# Side-chain swaps in a minibinder against a PRORP pentacotripeptide-repeat region

The target was the pentacotripeptide-repeat region of a PRORP domain-containing protein from Pentapetalae.

Target sequence: MIGKSISSTVVSSNCIIQVMCNLGQWKEATRLLNEMVDRKIAPDVYTFSILVDALCKEGMVREARGFIEFMIQRGEEPDVVTYNTVMDGYCLQGRMDDALKVLDFMVVRNCAPNVVSYNILINGYWLCLVGRLQNAQELPNEMQANGHLPDLISYSTLLDDFCKNQHLEEAIALFEEIKDR

Starting binder sequence: LSPELRRERAEIREMRRQNGAFQRLAAAHAGDGELGRRLDREAVEMARRLIFRLRRYVPKVDRALQ

A model of the two together, with the target as the first chain:
């Protein structure tokens, strides 16, 4: 009974692949993916997202990038989360040009970047900048991790309080003031 | 670093602070209909402007430090 349900078959295979990835056995997870294909069990977007995430966690970002190409070759379009995972992998390795290539590629594939996509790039560039300045002994105290964070928190808290207390006109006005600065 | 590069650094630092504050505001109003959609669009645009500035600024720092 269970063996004939495509949803049950794909779900069962995804669960096994997830377990292998959680155990750090990404090679076994990849072999199971190939076995799914050979047995006509169609991998879905979740199947590939599990593998891409696991490879990126192991620092194997180039291999994870290859799975994006594999997904497309099989007619499966990666979602924004999959692209973001690979972009973050490149950013953590300091490979900002490669991360930007992924961003450009997702746009070409008609997958719109979201706020998370851009935050990954912002954080990556920021860490690159801080590292360059620190190595050159040019990093200002105000850019060090704990120097001026209270001002950032204060703005966020104030804006959130205005919105939660239904002072929407005041929140919009404060936002316009910040935006113009 | 030159005074011009230090000034641009301060501007980018301020842009990063404003971007973070606005993204928290947009997240707090996600799902609030047209206001939420407007805030999301503006959050994306602010983030794109910051990335554009950072993409141009980091190489300037690299050249100045060589």
């Amino acid at each position: 009974m269970i063996g004939k349900s495509i949803s049950s078959t794909v779900v069962s295979s995804n669960c096994i692949i997830q377990v292998m990835c959680n155990l750090g056995q990404w090679k076994e997870a990849t072999r199971l993916l190939n076995e799914m294909v050979d047995r006509k069990i169609a991998p879905d977007v979740y199947t590939f997202s599990i593998l891409v995430d696991a490879l990126c966690k192991e620092g194997m970002v180039r291999e994870a990038r290859g799975f994006i190409e594999f997904m497309i070759q099989r007619g499966e379009e990666p979602d924004v989360v999959t692209y973001n995972t690979v972009m973050d992998g490149y950013c953590l390795q300091g490979r900002m040009d490669d991360a930007l290539k992924v961003l450009d590629f997702m746009v070409v594939r008609n997958c719109a970047p979201n706020v998370v996509s851009y935050n990954i790039l912002i954080n990556g560039y920021w860490l690159c900048l801080v590292g360059r300045l620190q190595n050159a002994q040019e990093l200002p105290n105000e850019m060090q991790a704990n120097g001026h964070l209270p001002d950032l928190i204060s703005y966020s808290t104030l804006l959130d309080d205005f919105c939660k207390n239904q002072h929407l006109e005041e929140a919009i006005a404060l936002f316009e003031e910040i935006k113009d600065r | 670093l030159s005074p011009e590069l230090r000034r641009e650094r301060a501007e980018i630092r301020e842009m990063r602070r404003q971007n973070g504050a606005f993204q928290r505001l947009a997240a707090a109003h996600a799902g609030d209909g047209e206001l939420g959609r407007r805030l999301d669009r503006e959050a994306v645009e602010m983030a794109r402007r910051l990335i554009f500035r950072l993409r141009r600024y980091v190489p300037k720092v690299d050249r100045a430090l060589q």

Every structure described here, and every gain, loss or lack of change, was computed rather than measured.

## The later turns of helix 1

The first design combined the binder swaps R17P and F22N, and the predicted effect was strongly negative. In the starting binder, R17 lay against target L152 and F22 against target F175. The variant could not be placed reliably. Proline may have disrupted helix 1, and asparagine is a poor substitute in an aromatic contact, but the two effects could not be separated.

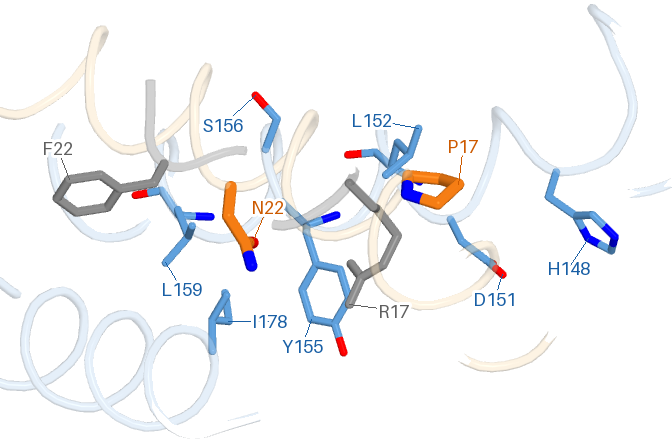
R17P and F22N laid onto the earlier pose near target L152, Y155 and L159, with old side chains gray, new ones orange and target residues blue. Each close-up shows one of several predicted models, with close polar atoms joined by dashes; the description keeps to bonds found in a majority of the models.

With L25M and L65E, the modelled interface deteriorated sharply. Binder L25 had rested on target L159 and C163, and L65, at the end of helix 2, on target R132 and A136. No dependable binding mode emerged. Methionine largely preserves leucine's character, so the loss of a nonpolar side chain at position 65 was the more plausible cause.

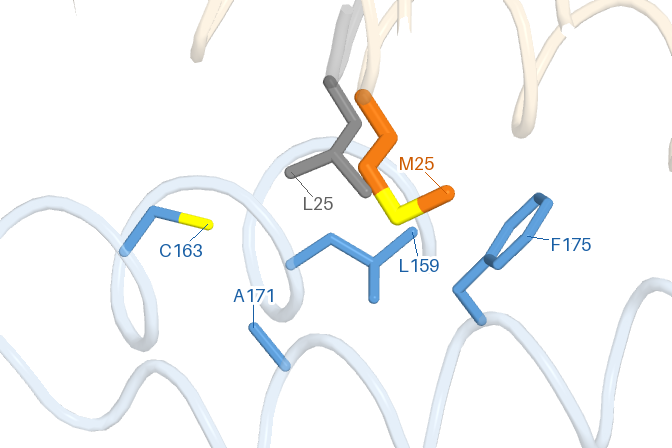
L25M laid onto the earlier pose, with target L159, C163, A171 and F175.

## Helix 2 and the target's Y118 to L129 stretch

R49A and Y57R together had a large negative predicted effect. Binder R49 had only grazed target K179, whereas Y57 had covered target L129. The variant's placement was uncertain, perhaps because a flexible, charged arginine covers leucine less well than a ring does.

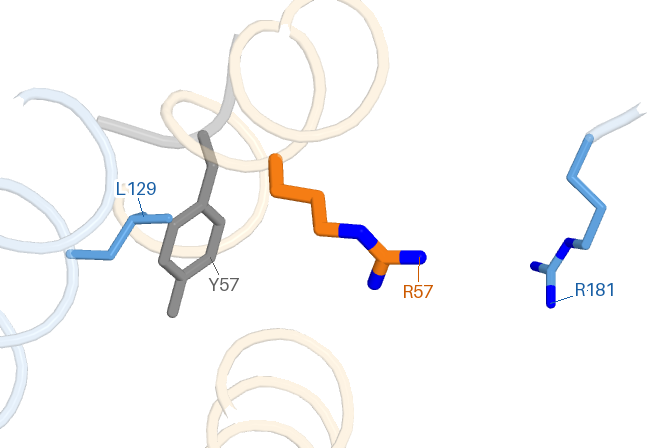
Y57R with target L129 and R181.

Pairing I12K with Y57F also made the modelled interface deteriorate greatly. Binder I12 had been at the fringe of target W126, and phenylalanine kept a ring at the position facing target L129, yet no reliable complex resulted. Either the tyrosine hydroxyl mattered or lysine was unsuitable at position 12; the contacts did not say which.

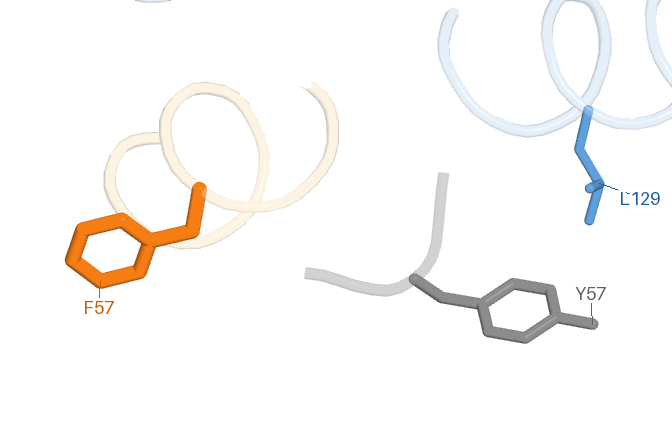
Y57F laid onto the earlier pose beside target L129.

For L1F with L54Q, the predicted effect was plainly negative. Binder F1 made fuller contact with target L133 and E138 than L1 had. L54 had sat against target I122 and Y125; Q54 retained Y125 but exchanged the nonpolar contact with I122 for a hydrogen bond to its backbone. Binder I51 also reached target Y125, and V61 reached target R132. These additions apparently did not compensate for a polar amide on a hydrophobic surface, although L1F may have contributed.

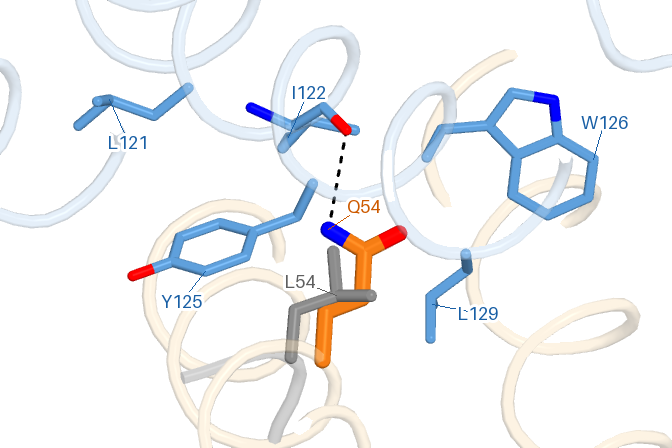
L54Q among target L121, I122, Y125, W126 and L129.

The modelled interface deteriorated severely with I12Y and A47Y. Binder A47 had lain against target Y118, where a large ring might not fit, and I12 had only skimmed target W126. With no trustworthy placement for this design, crowding remained an inference.

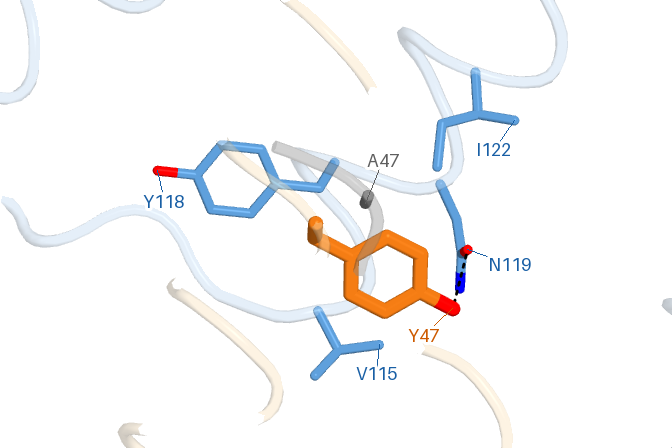
A47Y with target V115, Y118, N119 and I122.

## The first turns of helix 1

R6K and R9L had a clearly positive predicted effect. Binder R6 had brushed target E138, and K6 made no lasting contact. R9 had hydrogen-bonded to the backbone of target E138 while lying across P140 and M143. L9 gave up that bond, kept both nonpolar partners and added target L133, and binder V58 gained contact with target L129. Leucine probably suited this hydrophobic patch better than arginine, though it was not tested alone. This design became the running best, and both swaps were carried forward.

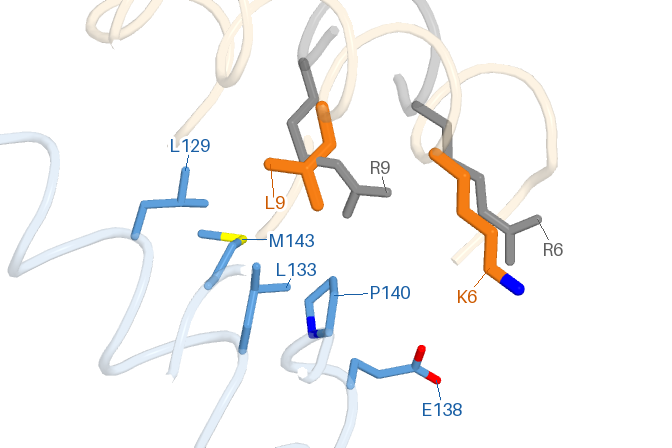
R9L and R6K with target L129, L133, E138, P140 and M143.

## Along helix 2

Adding A47Y and L65R to the running best produced a strongly negative predicted effect. Binder A47 had been just within reach of target Y118 and I122, and L65 had rested on target A136. The variant had no well-defined position on the target. Tyrosine may again have been too bulky, while arginine at position 65 would bring a positive charge near target R132.

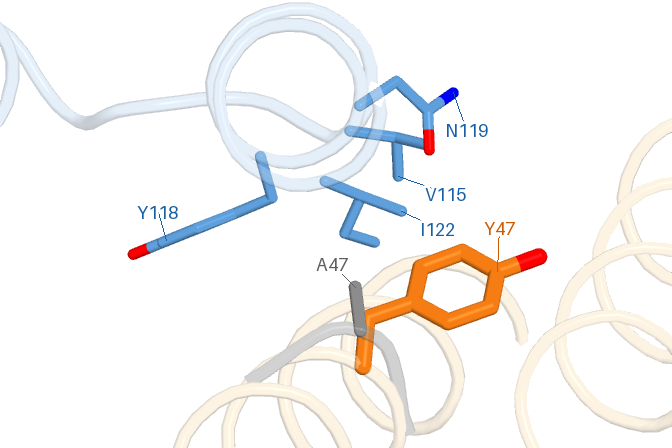
A47Y laid onto the earlier pose among target V115, Y118, N119 and I122.

E42H with L54P caused the modelled interface to deteriorate heavily. Binder E42 had touched target F175 and formed a salt bridge with K179, while L54 had covered target I122 and Y125. The new complex could not be modelled with confidence. Histidine would forfeit the charge pairing, and proline would probably both distort helix 2 and, like glutamine earlier, remove leucine's hydrophobic cover.

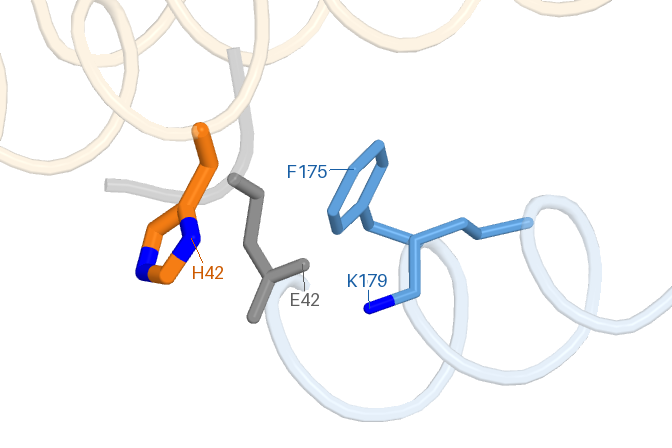
E42H laid onto the earlier pose, with target F175 and K179.

With D40Q and I51A, the modelled interface clearly improved. Position 40 stayed at the margin of target V115. Binder I51 had pressed against target Y118, L121, I122 and Y125, all of which A51 touched only lightly. The binder resettled: its V44 gained target N114, and its V58 moved from target L129 and R132 to Y125. The smaller side chain may have let helix 2 seat more comfortably, but the contacts alone did not explain the gain, and removing the charge at position 40 could also have helped. Both swaps were retained in the new running best.

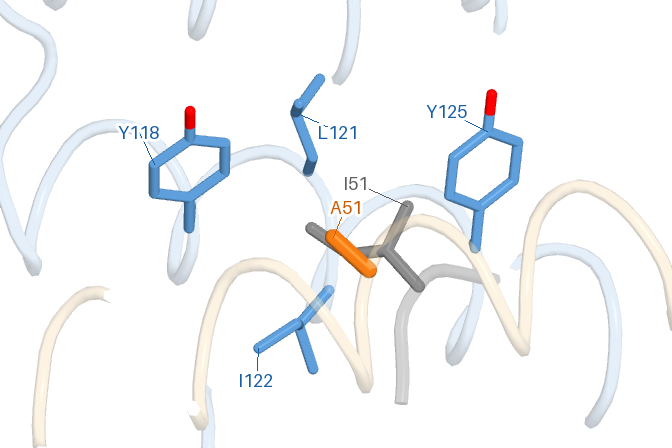
I51A facing target Y118, L121, I122 and Y125.

The predicted effect of D62S and L65S was large and negative. Binder D62 had formed a salt bridge with target R132, and L65 had lain against R132 and A136; neither serine held a stable contact. As the binder moved, its L1 lost target L133 and its V61 lost target L129. New contacts from binder L9, I12 and V58 to target L133, W126 and C128, respectively, did not offset this. The end of helix 2 seemed to act as an anchor, consistent with every replacement tried for L65, although each came with another swap.

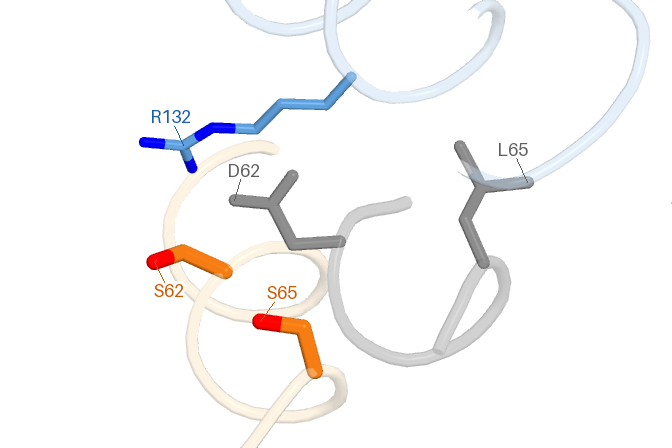
L65S and D62S near target R132, with the old binder laid onto the new pose.

V44L and R55K were neutral in predicted effect, so the running best stood. Binder L44 kept valine's partners, target N114, V115 and Y118, and K55 kept arginine's, target L100 and Y125. A change in seating brought binder A51 into fuller contact with Y118. Both swaps conserved side-chain character, which probably explained the tolerance.

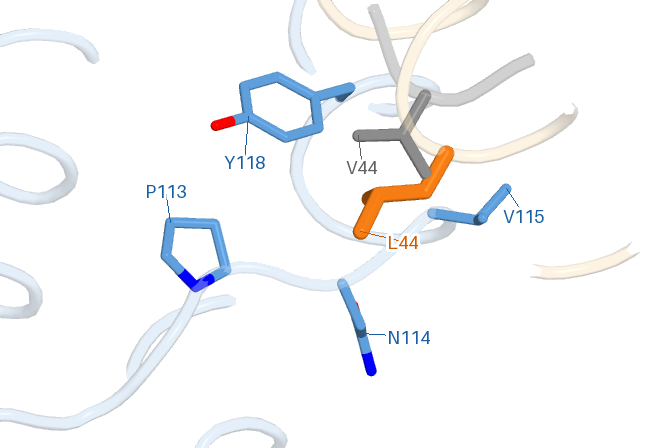
V44L with target P113, N114, V115 and Y118.

L35F with L50F left the modelled interface about as good as before. Binder L35 had no persistent partner in the running best, whereas F35 reached target C163, L168, A171 and I172. F50 kept the contact with target I122 and added W126, and the repositioned binder brought L9 against target L133. The larger rings found hydrophobic surface, and the contacts did not show why this brought no benefit. Neither swap was kept.

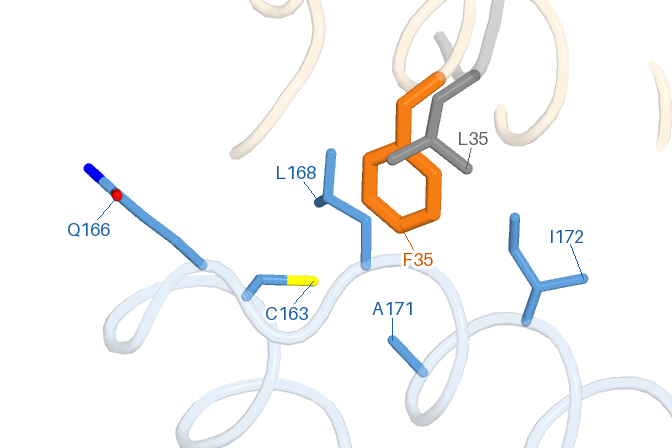
L35F with target C163, Q166, L168, A171 and I172.

## The middle of helix 1 through to the loop

R16E and R17W had a distinctly negative predicted effect. Binder R16 had lain along target W126, which E16 scarcely reached, and neither R17 nor W17 had a consistent partner. Binder A47, L54 and V58 picked up target Y118, W126 and R132, respectively, without rescuing the design. Glutamate, shorter and negatively charged, was probably a poorer cover for the tryptophan ring, though a cost from W17 could not be excluded.

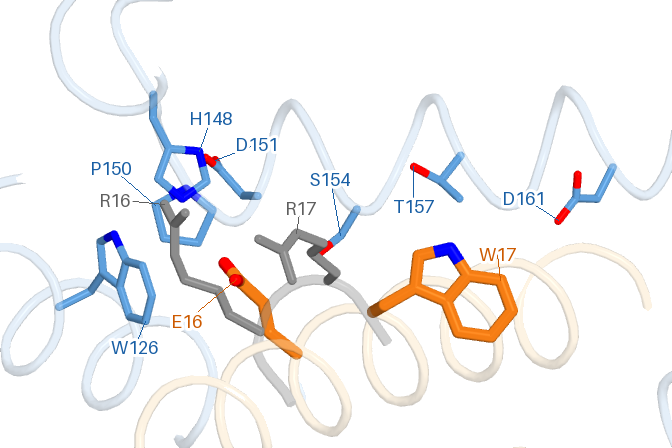
R17W and R16E with target residues including W126, H148, P150 and D151.

R16M and A43V made no appreciable predicted difference and were not carried forward. Binder M16 preserved the contact with target W126 and added I122, while V43 met target V115 more fully than alanine had. In the altered arrangement, binder A10, I12 and E14 gained target E142, W126 and L149, respectively, and V44 lost target N114. Alongside R16E, this suggested that position 16 needed a long side chain able to lie on W126 more than it needed a positive charge.

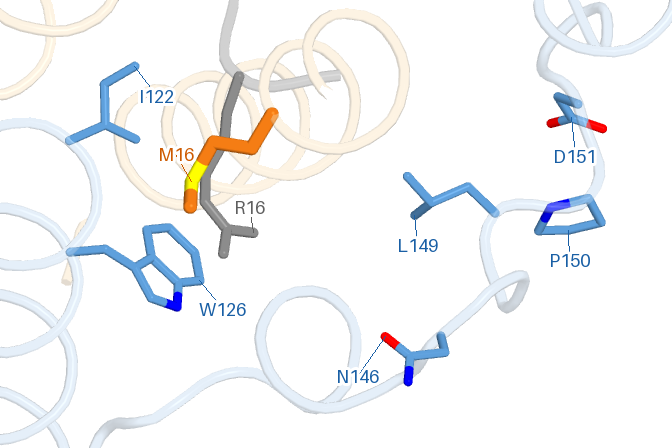
R16M with target residues including I122, W126 and L149.

The modelled interface neither improved nor deteriorated noticeably with Q18R and R24E. Unlike the uninvolved Q18, binder R18 contacted target T157 and formed a salt bridge with D161, but it also approached the like-charged K164. Binder R24 had lain against target Y155 with a backbone hydrogen bond, and E24 lost both interactions. The binder moved so that A21 met target I153 and F22 met target L158 and F162. Gains and losses may have cancelled, and the running best was unchanged.

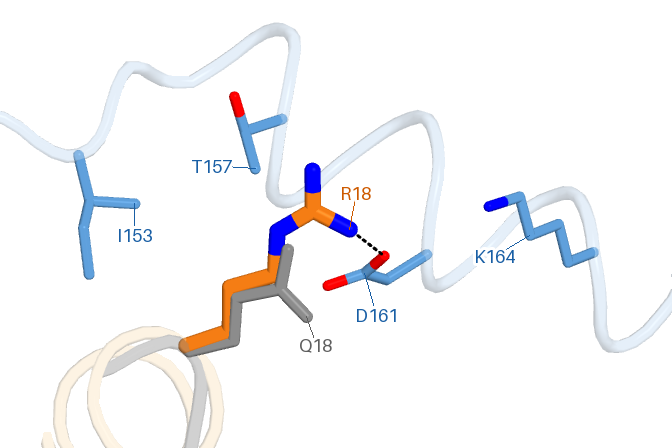
Q18R near target I153, T157, D161 and K164, with the old binder laid onto the new pose.

For R24M with D32E, the predicted effect was essentially neutral, and neither swap was retained. The binder's placement changed, and M24 only skirted target S156 in place of arginine's interactions with Y155. Binder position 32, in the loop, stayed unengaged. As with R24E, losing the Y155 contact carried no net cost, suggesting that it was dispensable.

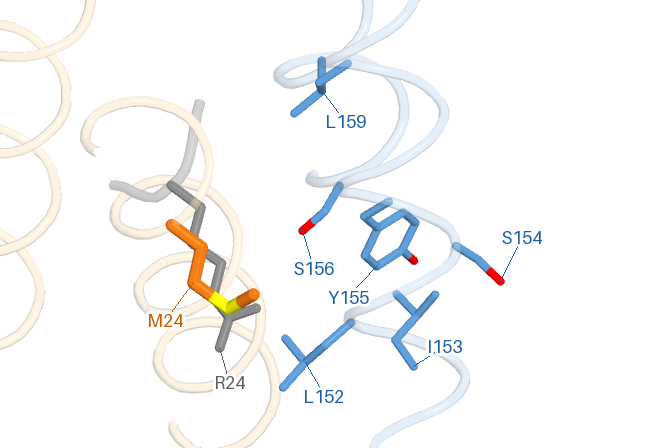
R24M with target L152, I153, S154, Y155, S156 and L159.

## The interface as a whole

The best design overall was the tenth, carrying R6K, R9L, D40Q and I51A. Its modelled interface was much improved over the start and was predicted with confidence.

Final binder sequence: LSPELKRELAEIREMRRQNGAFQRLAAAHAGDGELGRRLQREAVEMARRLAFRLRRYVPKVDRALQ

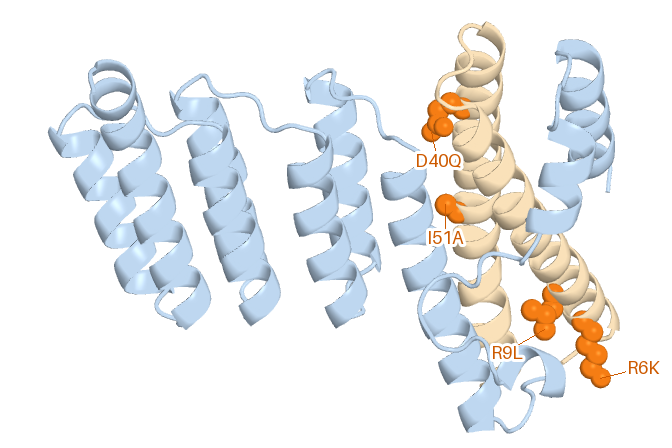
The whole final complex, with the target pale blue, the binder pale orange and the side chains that differ from the start as orange spheres.

Because swaps came in pairs, preferences at single positions remained inferences. The predictions favored a largely hydrophobic face on helix 2 along target Y118, I122, Y125 and L129, with valine or leucine at binder position 44, leucine or phenylalanine at 50, leucine at 54 and tyrosine at 57. Alanine was favored at 47 and 51, and the helix was best ended by D62 and L65, which supplied a salt bridge and nonpolar cover around target R132 and A136.

On helix 1, the predictions favored leucine at binder position 9 near target M143, and arginine or methionine at 16 over target W126. Binder F22 remained against target F175, while R13 and Q23, never varied, supplied a salt bridge to target E142 and a hydrogen bond to target N119. The predictions disfavored designs with proline within either helix, tyrosine at 47, glutamate at 16, replacements for I12 or Y57, or polar or charged residues at 54 and 65. Extra contacts from binder positions 18, 35 and 43 brought no net predicted gain.